Biochemist: A methionine sits on a strand of our target, offering a greasy patch among polar neighbours. The target is a DUF4242 domain-containing protein from Chitinophagaceae: MKYRVEKLSETMCSIKLVPENPSETALLAKPEQEEAFLAHYRQALSKLVHKDATLVGVVNKEHYPGHVLVAYALPEGR

The starting design is a 71-residue minibinder: SRRMVRILKRLLKKLSGEEKRKVRKILKKVEEVEGESEKEFNEFVIEVAEVLAKNLNAFEIFVEFSKEAMQ

Folding the sequences together gives this model.
Amino acid sequence: MKYRVEKLSETMCSIKLVPENPSETALLAKPEQEEAFLAHYRQALSKLVHKDATLVGVVNKEHYPGHVLVAYALPEGR
Amino acid sequence: SRRMVRILKRLLKKLSGEEKRKVRKILKKVEEVEGESEKEFNEFVIEVAEVLAKNLNAFEIFVEFSKEAMQ
Repeated sequence: MKYRVEKLSETMCSIKLVPENPSETALLAKPEQEEAFLAHYRQALSKLVHKDATLVGVVNKEHYPGHVLVAYALPEGR
Repeated sequence: SRRMVRILKRLLKKLSGEEKRKVRKILKKVEEVEGESEKEFNEFVIEVAEVLAKNLNAFEIFVEFSKEAMQ
């Protein structure tokens, strides 16, 4: 799964899930696979925003699961 | 504080019909707010995204404009 992440503010980004094989394409057609998508969103945040970023919540689901807006937090104590 | 104003003015040039009308109403709300906190900015982002629920292309354009205005 390839991720496209766009930072919209210090606490919000968009995450687009881009399938790289037929299995991933089929997954995107199964919106009930909620934990699989949450794992992808957490991985996208960790890899592309900050290694310690945490998912606060999915705040726009109009194009779920393939393109969402998420709220995220960074660790305190910088 | 004018970041959302700039984003929405650009977005309106890409919209038509009902979506354009709804986004124009949101722009008026944004123009009435004195200053723009990150919380208010995020709330407007969510409100616009909901208007674009049936238009993935417009949603993606809005995301791109929002990212570009991050600076």

How are changes to this binder judged?

Structural biologist: Every structure and outcome is computed, with nothing measured at the bench. Each step is compared with the working design, the best so far.

Biochemist: How would binding shift with glutamate 60 to tryptophan, valine 63 to isoleucine and lysine 67 to asparagine?

Structural biologist: It is predicted to weaken greatly. On binder helix 4, Glu60 and Lys67 form salt bridges with target Lys16 and Glu6, while Val63 rests against target Glu6 and Ser14. The variant has no reliable placement, plausibly because neutral side chains cannot keep those charge pairs.

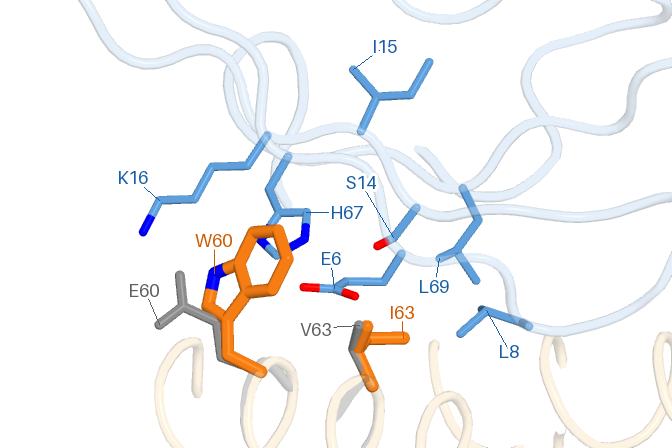
Valine 63 to isoleucine and glutamate 60 to tryptophan, overlaid on the earlier pose, with old side chains gray, new ones orange and target residues, including Glu6 and Lys16, blue. Only one of the repeated predictions is pictured each time, with dashes for its possible hydrogen bonds; only those that persist from model to model count as bonds in the text.

Biochemist: How would you classify alanine 53 to serine, phenylalanine 59 to leucine and glutamate 60 to arginine?

Structural biologist: As a large predicted decrease in binding. The binder's loop residue Ala53 normally touches target Glu62, and its Phe59 lies against target His63, His67 and Leu69. No dependable pose emerges. Losing the ring could hurt, as could a positive charge facing target Lys16.

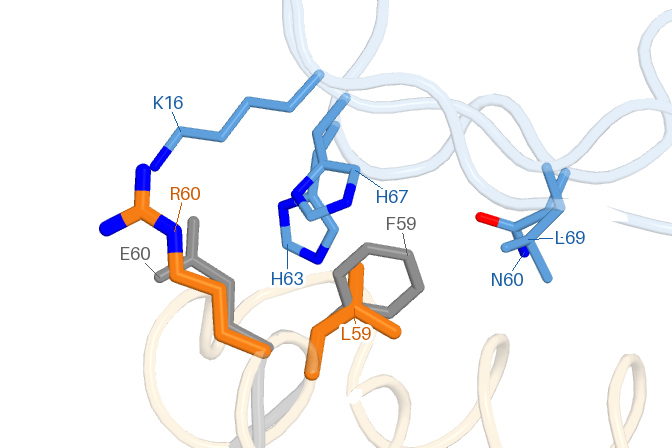
Phenylalanine 59 to leucine and glutamate 60 to arginine, overlaid near target Lys16, His63 and His67.

Biochemist: Do glutamate 50 to asparagine, alanine 53 to leucine and valine 63 to aspartate affect binding at all?

Structural biologist: Yes, modelled binding falls sharply, and the pose is uncertain. Binder Glu50, on helix 3, only grazes target Asn60 and Glu62. I suspect Asp63, which would bring negative charge beside target Glu6, but its effect isn't isolated.

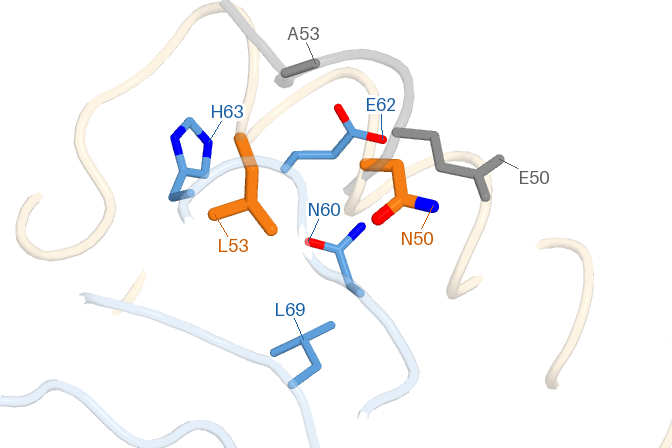
Alanine 53 to leucine and glutamate 50 to asparagine, overlaid near target Asn60 and Glu62.

Biochemist: Do glutamate 38 to alanine, asparagine 57 to aspartate and glutamate 64 to lysine make the association less stable?

Structural biologist: Yes, it is predicted to be less stable. Glu38, on binder helix 3, hydrogen-bonds to target Ser9 and the backbone of Glu10 and Thr11, which alanine's methyl cannot do. Binder Met70 also loses target Lys7. Those losses may outweigh removing binder Glu64's repulsion with target Glu6. Position 57 makes no lasting contact either way.

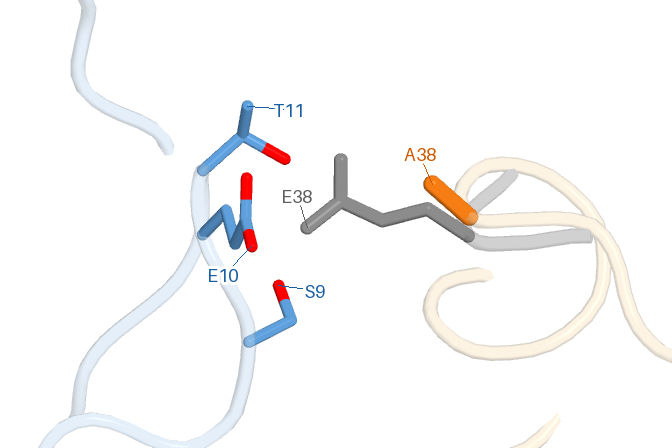
Glutamate 38 to alanine, with target Ser9, Glu10 and Thr11.

Biochemist: How would binding shift with glutamate 50 to asparagine alone?

Structural biologist: It is expected to weaken. Asn50 gains a hydrogen bond to target Asn60, and binder Glu64 no longer sits close to target Glu6, but binder Leu52 loses its backbone hydrogen bond to target His63. A new bond need not mean a net gain.

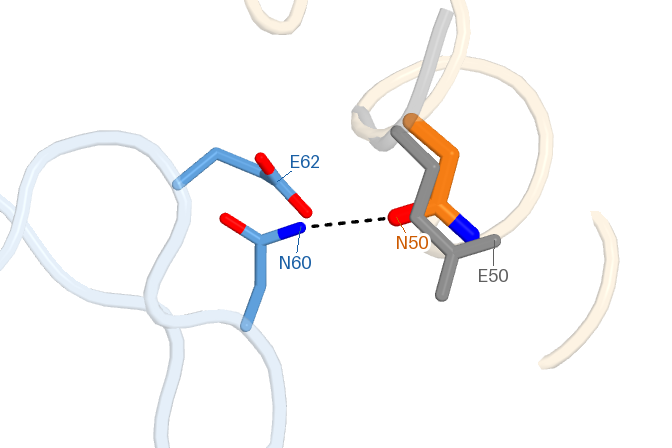
Glutamate 50 to asparagine, with target Asn60 and Glu62.

Biochemist: Is binding increased, decreased or unchanged by glutamate 38 to aspartate, alanine 53 to methionine and glutamate 60 to aspartate?

Structural biologist: Greatly decreased in the prediction, with no trustworthy pose. Aspartate keeps the charge but is a carbon shorter, so it may fall short of the target's Glu10–Thr11 loop and Lys16. Methionine also adds bulk near target Glu62.

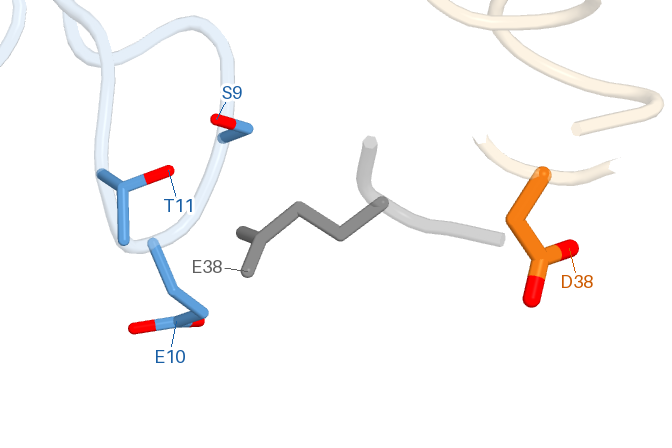
Glutamate 38 to aspartate, overlaid near target Ser9, Glu10 and Thr11.

Biochemist: Do alanine 53 to histidine, asparagine 55 to glutamine and valine 63 to tyrosine do anything?

Structural biologist: Yes, predicted binding is far weaker, and the binder finds no settled position. Its loop residue Asn55 only brushes target His63 to begin with. Every replacement is larger, so crowding is plausible, perhaps where valine fits against target Glu6 and Ser14.

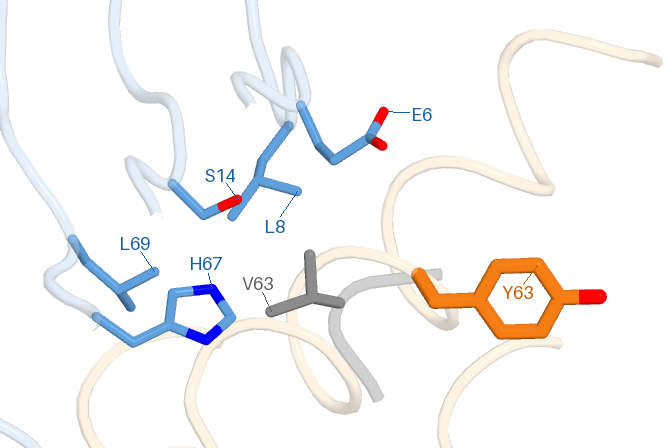
Valine 63 to tyrosine, overlaid near target Glu6, Leu8 and Ser14.

Biochemist: Does methionine 70 to phenylalanine destabilize the association?

Structural biologist: No, the modelled association becomes more stable, and this becomes the working design. On binder helix 4, methionine lies along target Lys7, Leu8 and Ser9. Phenylalanine keeps those contacts and reaches target Glu10, suggesting that a broad, rigid ring covers this strand better.

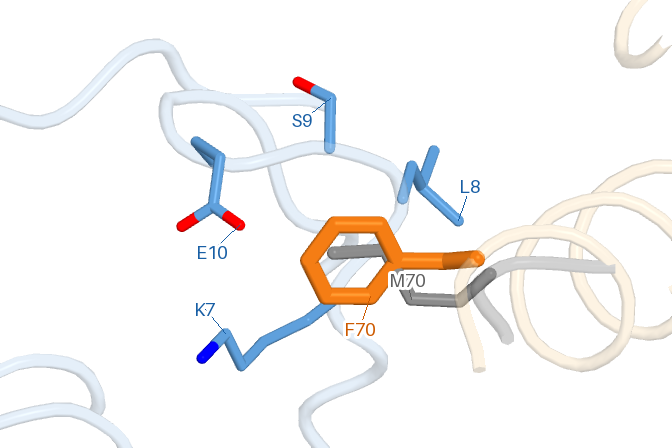
Methionine 70 to phenylalanine, with target Lys7 through Glu10.

Biochemist: With Phe70 in the binder, how would glutamate 50 to asparagine shift binding?

Structural biologist: Again it is predicted to weaken. The hydrogen bond to target Asn60 reappears, this time with nothing lost elsewhere, so the contacts don't explain the decline.

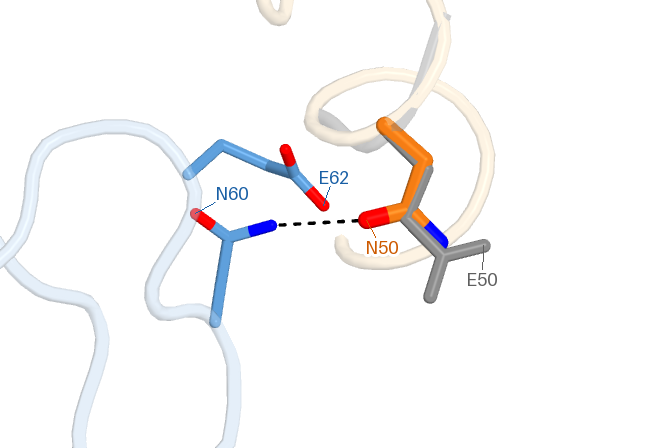
Glutamate 50 to asparagine, beside target Asn60 and Glu62.

Biochemist: How would you classify phenylalanine 59 to valine?

Structural biologist: As a large decrease in computed binding, with no reliable pose. This isolates the helix 4 ring that spans target His63, His67 and Leu69. Valine is hydrophobic too, but probably too short to cover them.

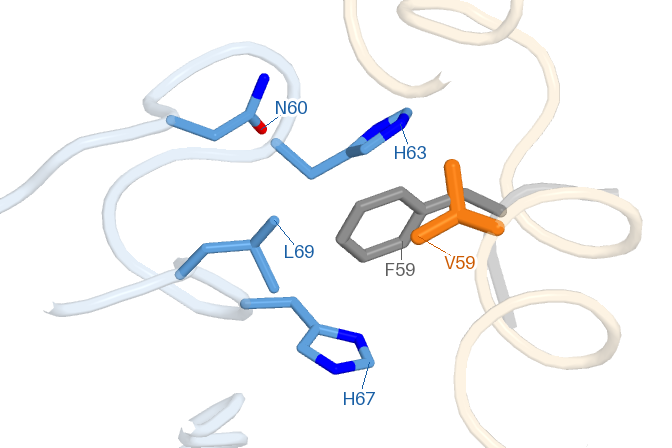
Phenylalanine 59 to valine, overlaid near target His63, His67 and Leu69.

Biochemist: Does phenylalanine 59 to threonine make any difference?

Structural biologist: Yes, predicted binding drops steeply, leaving the placement unresolved. Threonine is about valine's size, and its hydroxyl apparently cannot make up for a ring against the target's histidines.

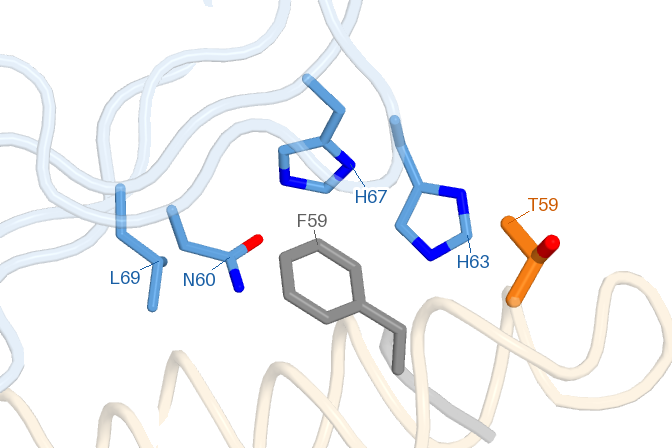
Phenylalanine 59 to threonine, overlaid near target His63, His67 and Leu69.

Biochemist: Do glutamate 38 to aspartate, glutamate 50 to glutamine and phenylalanine 70 to valine make the complex less stable?

Structural biologist: Yes, according to the prediction. Asp38 loses glutamate's hydrogen bonds and merely skims target Ser9 and Glu10, while Val70 has no lasting contact. Gln50 stays marginal, and binder Phe41 gains target Leu8. Lost reach at 38 and 70 is a likely cause.

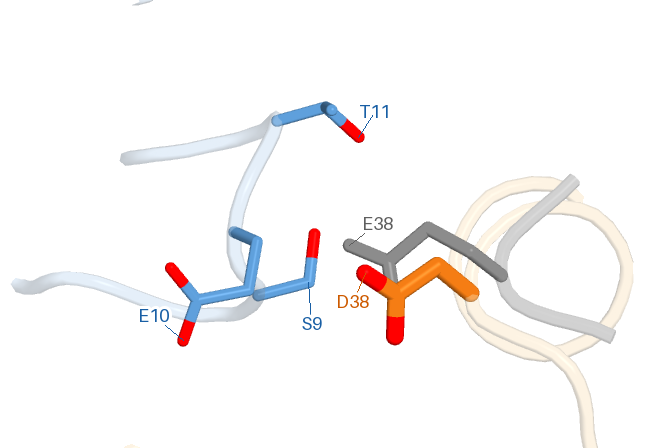
Glutamate 38 to aspartate, with target Ser9, Glu10 and Thr11.

Biochemist: How would binding respond to glutamate 38 to methionine, phenylalanine 59 to threonine and glutamate 60 to glutamine?

Structural biologist: It is expected to weaken greatly, and no clear pose emerges. Thr59 does that even alone. The other changes remove the carboxylates that engage the target's Glu10–Thr11 loop and Lys16, at a cost we can't separate.

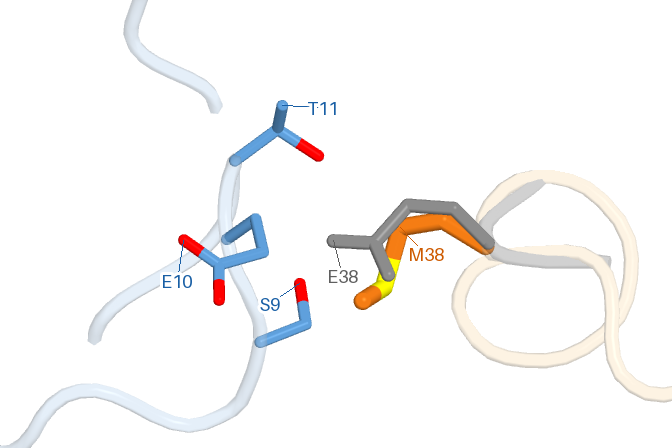
Glutamate 38 to methionine, overlaid near target Ser9, Glu10 and Thr11.

Biochemist: Is binding increased, decreased or unchanged by glutamate 60 to tyrosine?

Structural biologist: Predicted binding is sharply decreased, with the pose in doubt. Glu60 pairs with target Lys16 and leans on target His67. Tyrosine is neutral and bulky, so it presumably forfeits the salt bridge and may crowd the site.

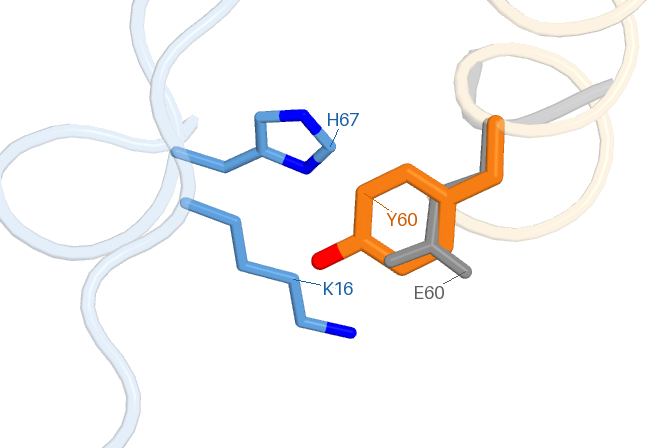
Glutamate 60 to tyrosine, overlaid near target Lys16 and His67.

Biochemist: Do alanine 53 to tyrosine, phenylalanine 59 to asparagine and valine 63 to serine affect binding?

Structural biologist: Yes, it is modelled as far weaker, without a dependable placement. Smaller polar side chains at 59 and 63 probably strip helix 4 of its packing against the target's strands. Tyrosine's effect near target Glu62 is unclear.

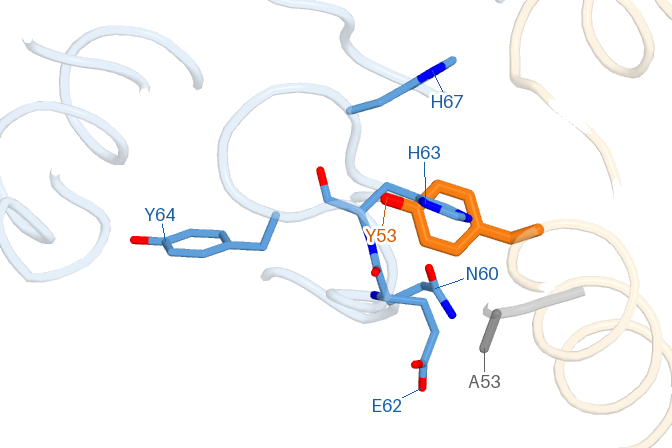
Alanine 53 to tyrosine, overlaid near target Glu62, His63 and Tyr64.

Biochemist: Do lysine 20 to arginine, valine 33 to methionine and leucine 56 to tyrosine destabilize the association?

Structural biologist: No, it is predicted to be far more stable, and all three join the working design. On binder helix 4, Leu56 touches target His63. Tyrosine keeps that and adds packing and a hydrogen bond with target His67. Meanwhile, binder Glu38 loses hydrogen bonds to target Ser9 and the Thr11 backbone, and binder Glu60 leaves target His67. Positions 20, on helix 2, and 33, in a loop, make no lasting contact, so Tyr56 is the likeliest contributor, though it isn't tested alone.

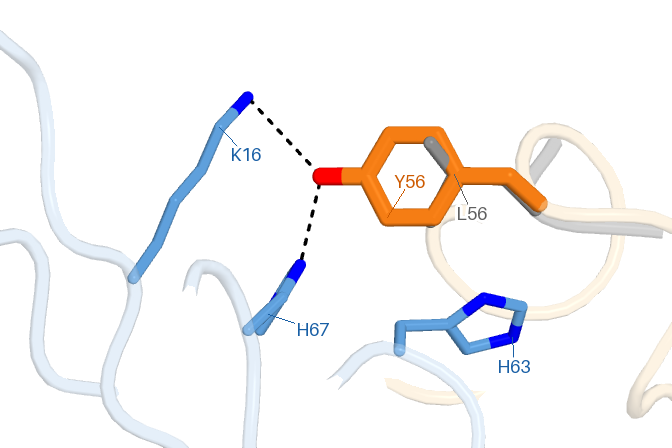
Leucine 56 to tyrosine, with target Lys16, His63 and His67.

Biochemist: How would binding shift with lysine 39 to alanine, glutamate 64 to arginine and serine 66 to valine?

Structural biologist: It is predicted to strengthen, and the working design takes all three. On helix 4, Val66 settles against target Leu8, which serine hardly reaches. Arg64 has no steady partner but removes a negative charge near target Glu6. Position 39, on helix 3, stays out of contact, while binder Glu38 regains its lost hydrogen bonds. Better packing and less repulsion may both help.

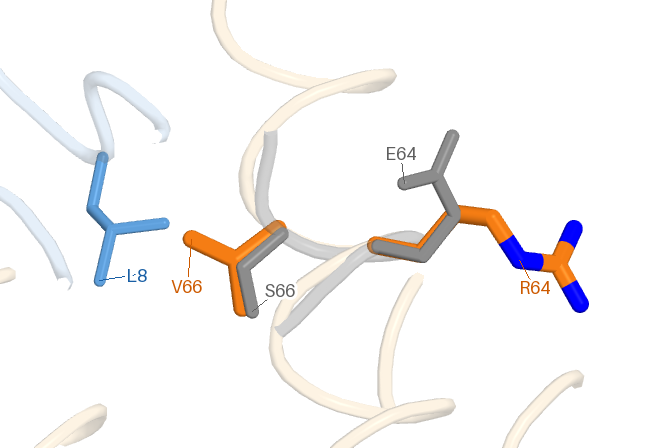
Serine 66 to valine and glutamate 64 to arginine, with target Leu8.

Biochemist: How would you classify leucine 52 to phenylalanine?

Structural biologist: Computed binding is about unchanged, so the working design keeps leucine. This helix 3 position goes from grazing target His63 to a backbone hydrogen bond with it, while binder Val63 loses target Ser14. The two may cancel.

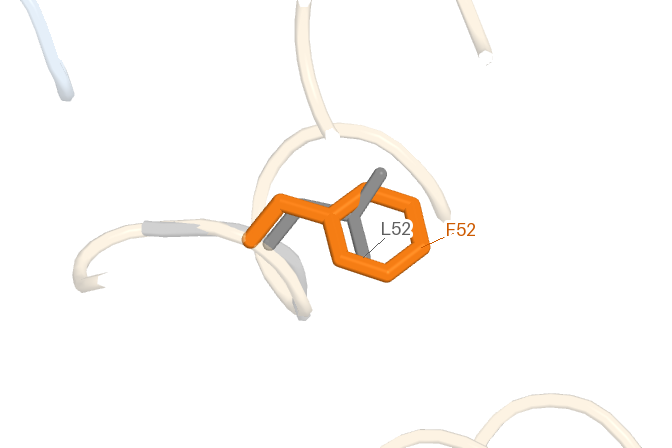
Leucine 52 to phenylalanine, with no target residue near enough to draw.

Biochemist: Do tyrosine 56 to phenylalanine, phenylalanine 59 to lysine and glutamate 60 to aspartate do anything to binding?

Structural biologist: Yes, it is predicted to weaken greatly, with no reliable pose. They remove the hydroxyl near target His67, put a charge where a ring meets target Leu69, and shorten the partner of target Lys16. Any of these could contribute.

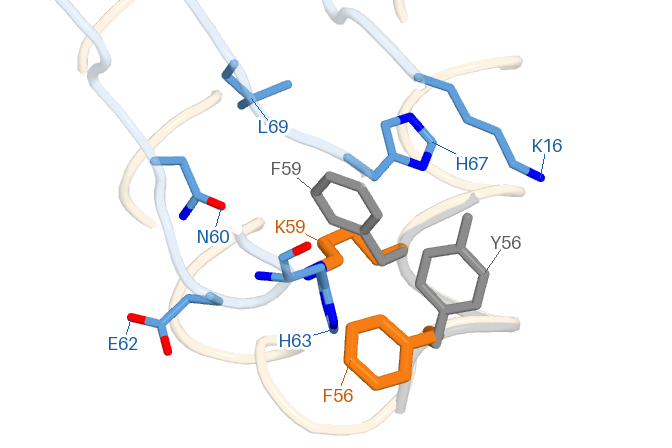
Tyrosine 56 to phenylalanine and phenylalanine 59 to lysine, overlaid near target His63, His67 and Leu69.

Biochemist: Which design comes out best overall?

Structural biologist: The one carrying Arg20, Met33, Ala39, Tyr56, Arg64, Val66 and Phe70. Its interface is confidently modelled, and its predicted binding is far better than the starting design's: SRRMVRILKRLLKKLSGEERRKVRKILKKVEEMEGESEAEFNEFVIEVAEVLAKNYNAFEIFVRFVKEAFQ

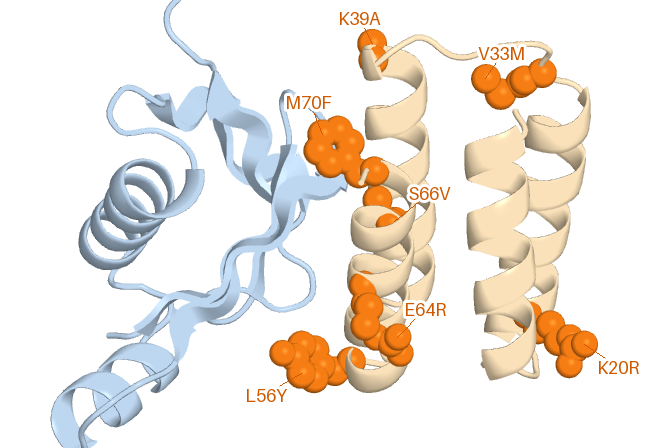
The final complex, with the target pale blue, the binder pale orange and side chains that differ from the start as orange spheres.

Biochemist: So what does this target want from a binder?

Structural biologist: The predictions favor aromatic rings on helix 4: Phe59 against target His63, His67 and Leu69, and Phe70 along target Lys7 through Glu10. They also favor glutamate at 60, facing target Lys16. Single changes support those three. Grouped changes suggest Tyr56 at the target's histidines, Val66 on its Leu8, a compact Val63, and Lys67 but no acid at 64 near its Glu6.

On helix 3, they favor glutamate's reach at 38 for hydrogen bonds to target Ser9 through Thr11. Binder Asn42, Val45 and Ile46 cover Met12, the target methionine you began with, though no step varies them. The predictions disfavor small side chains at 59, tyrosine at 60, asparagine at 50 and, less certainly, shortening the glutamates at 38 and 60.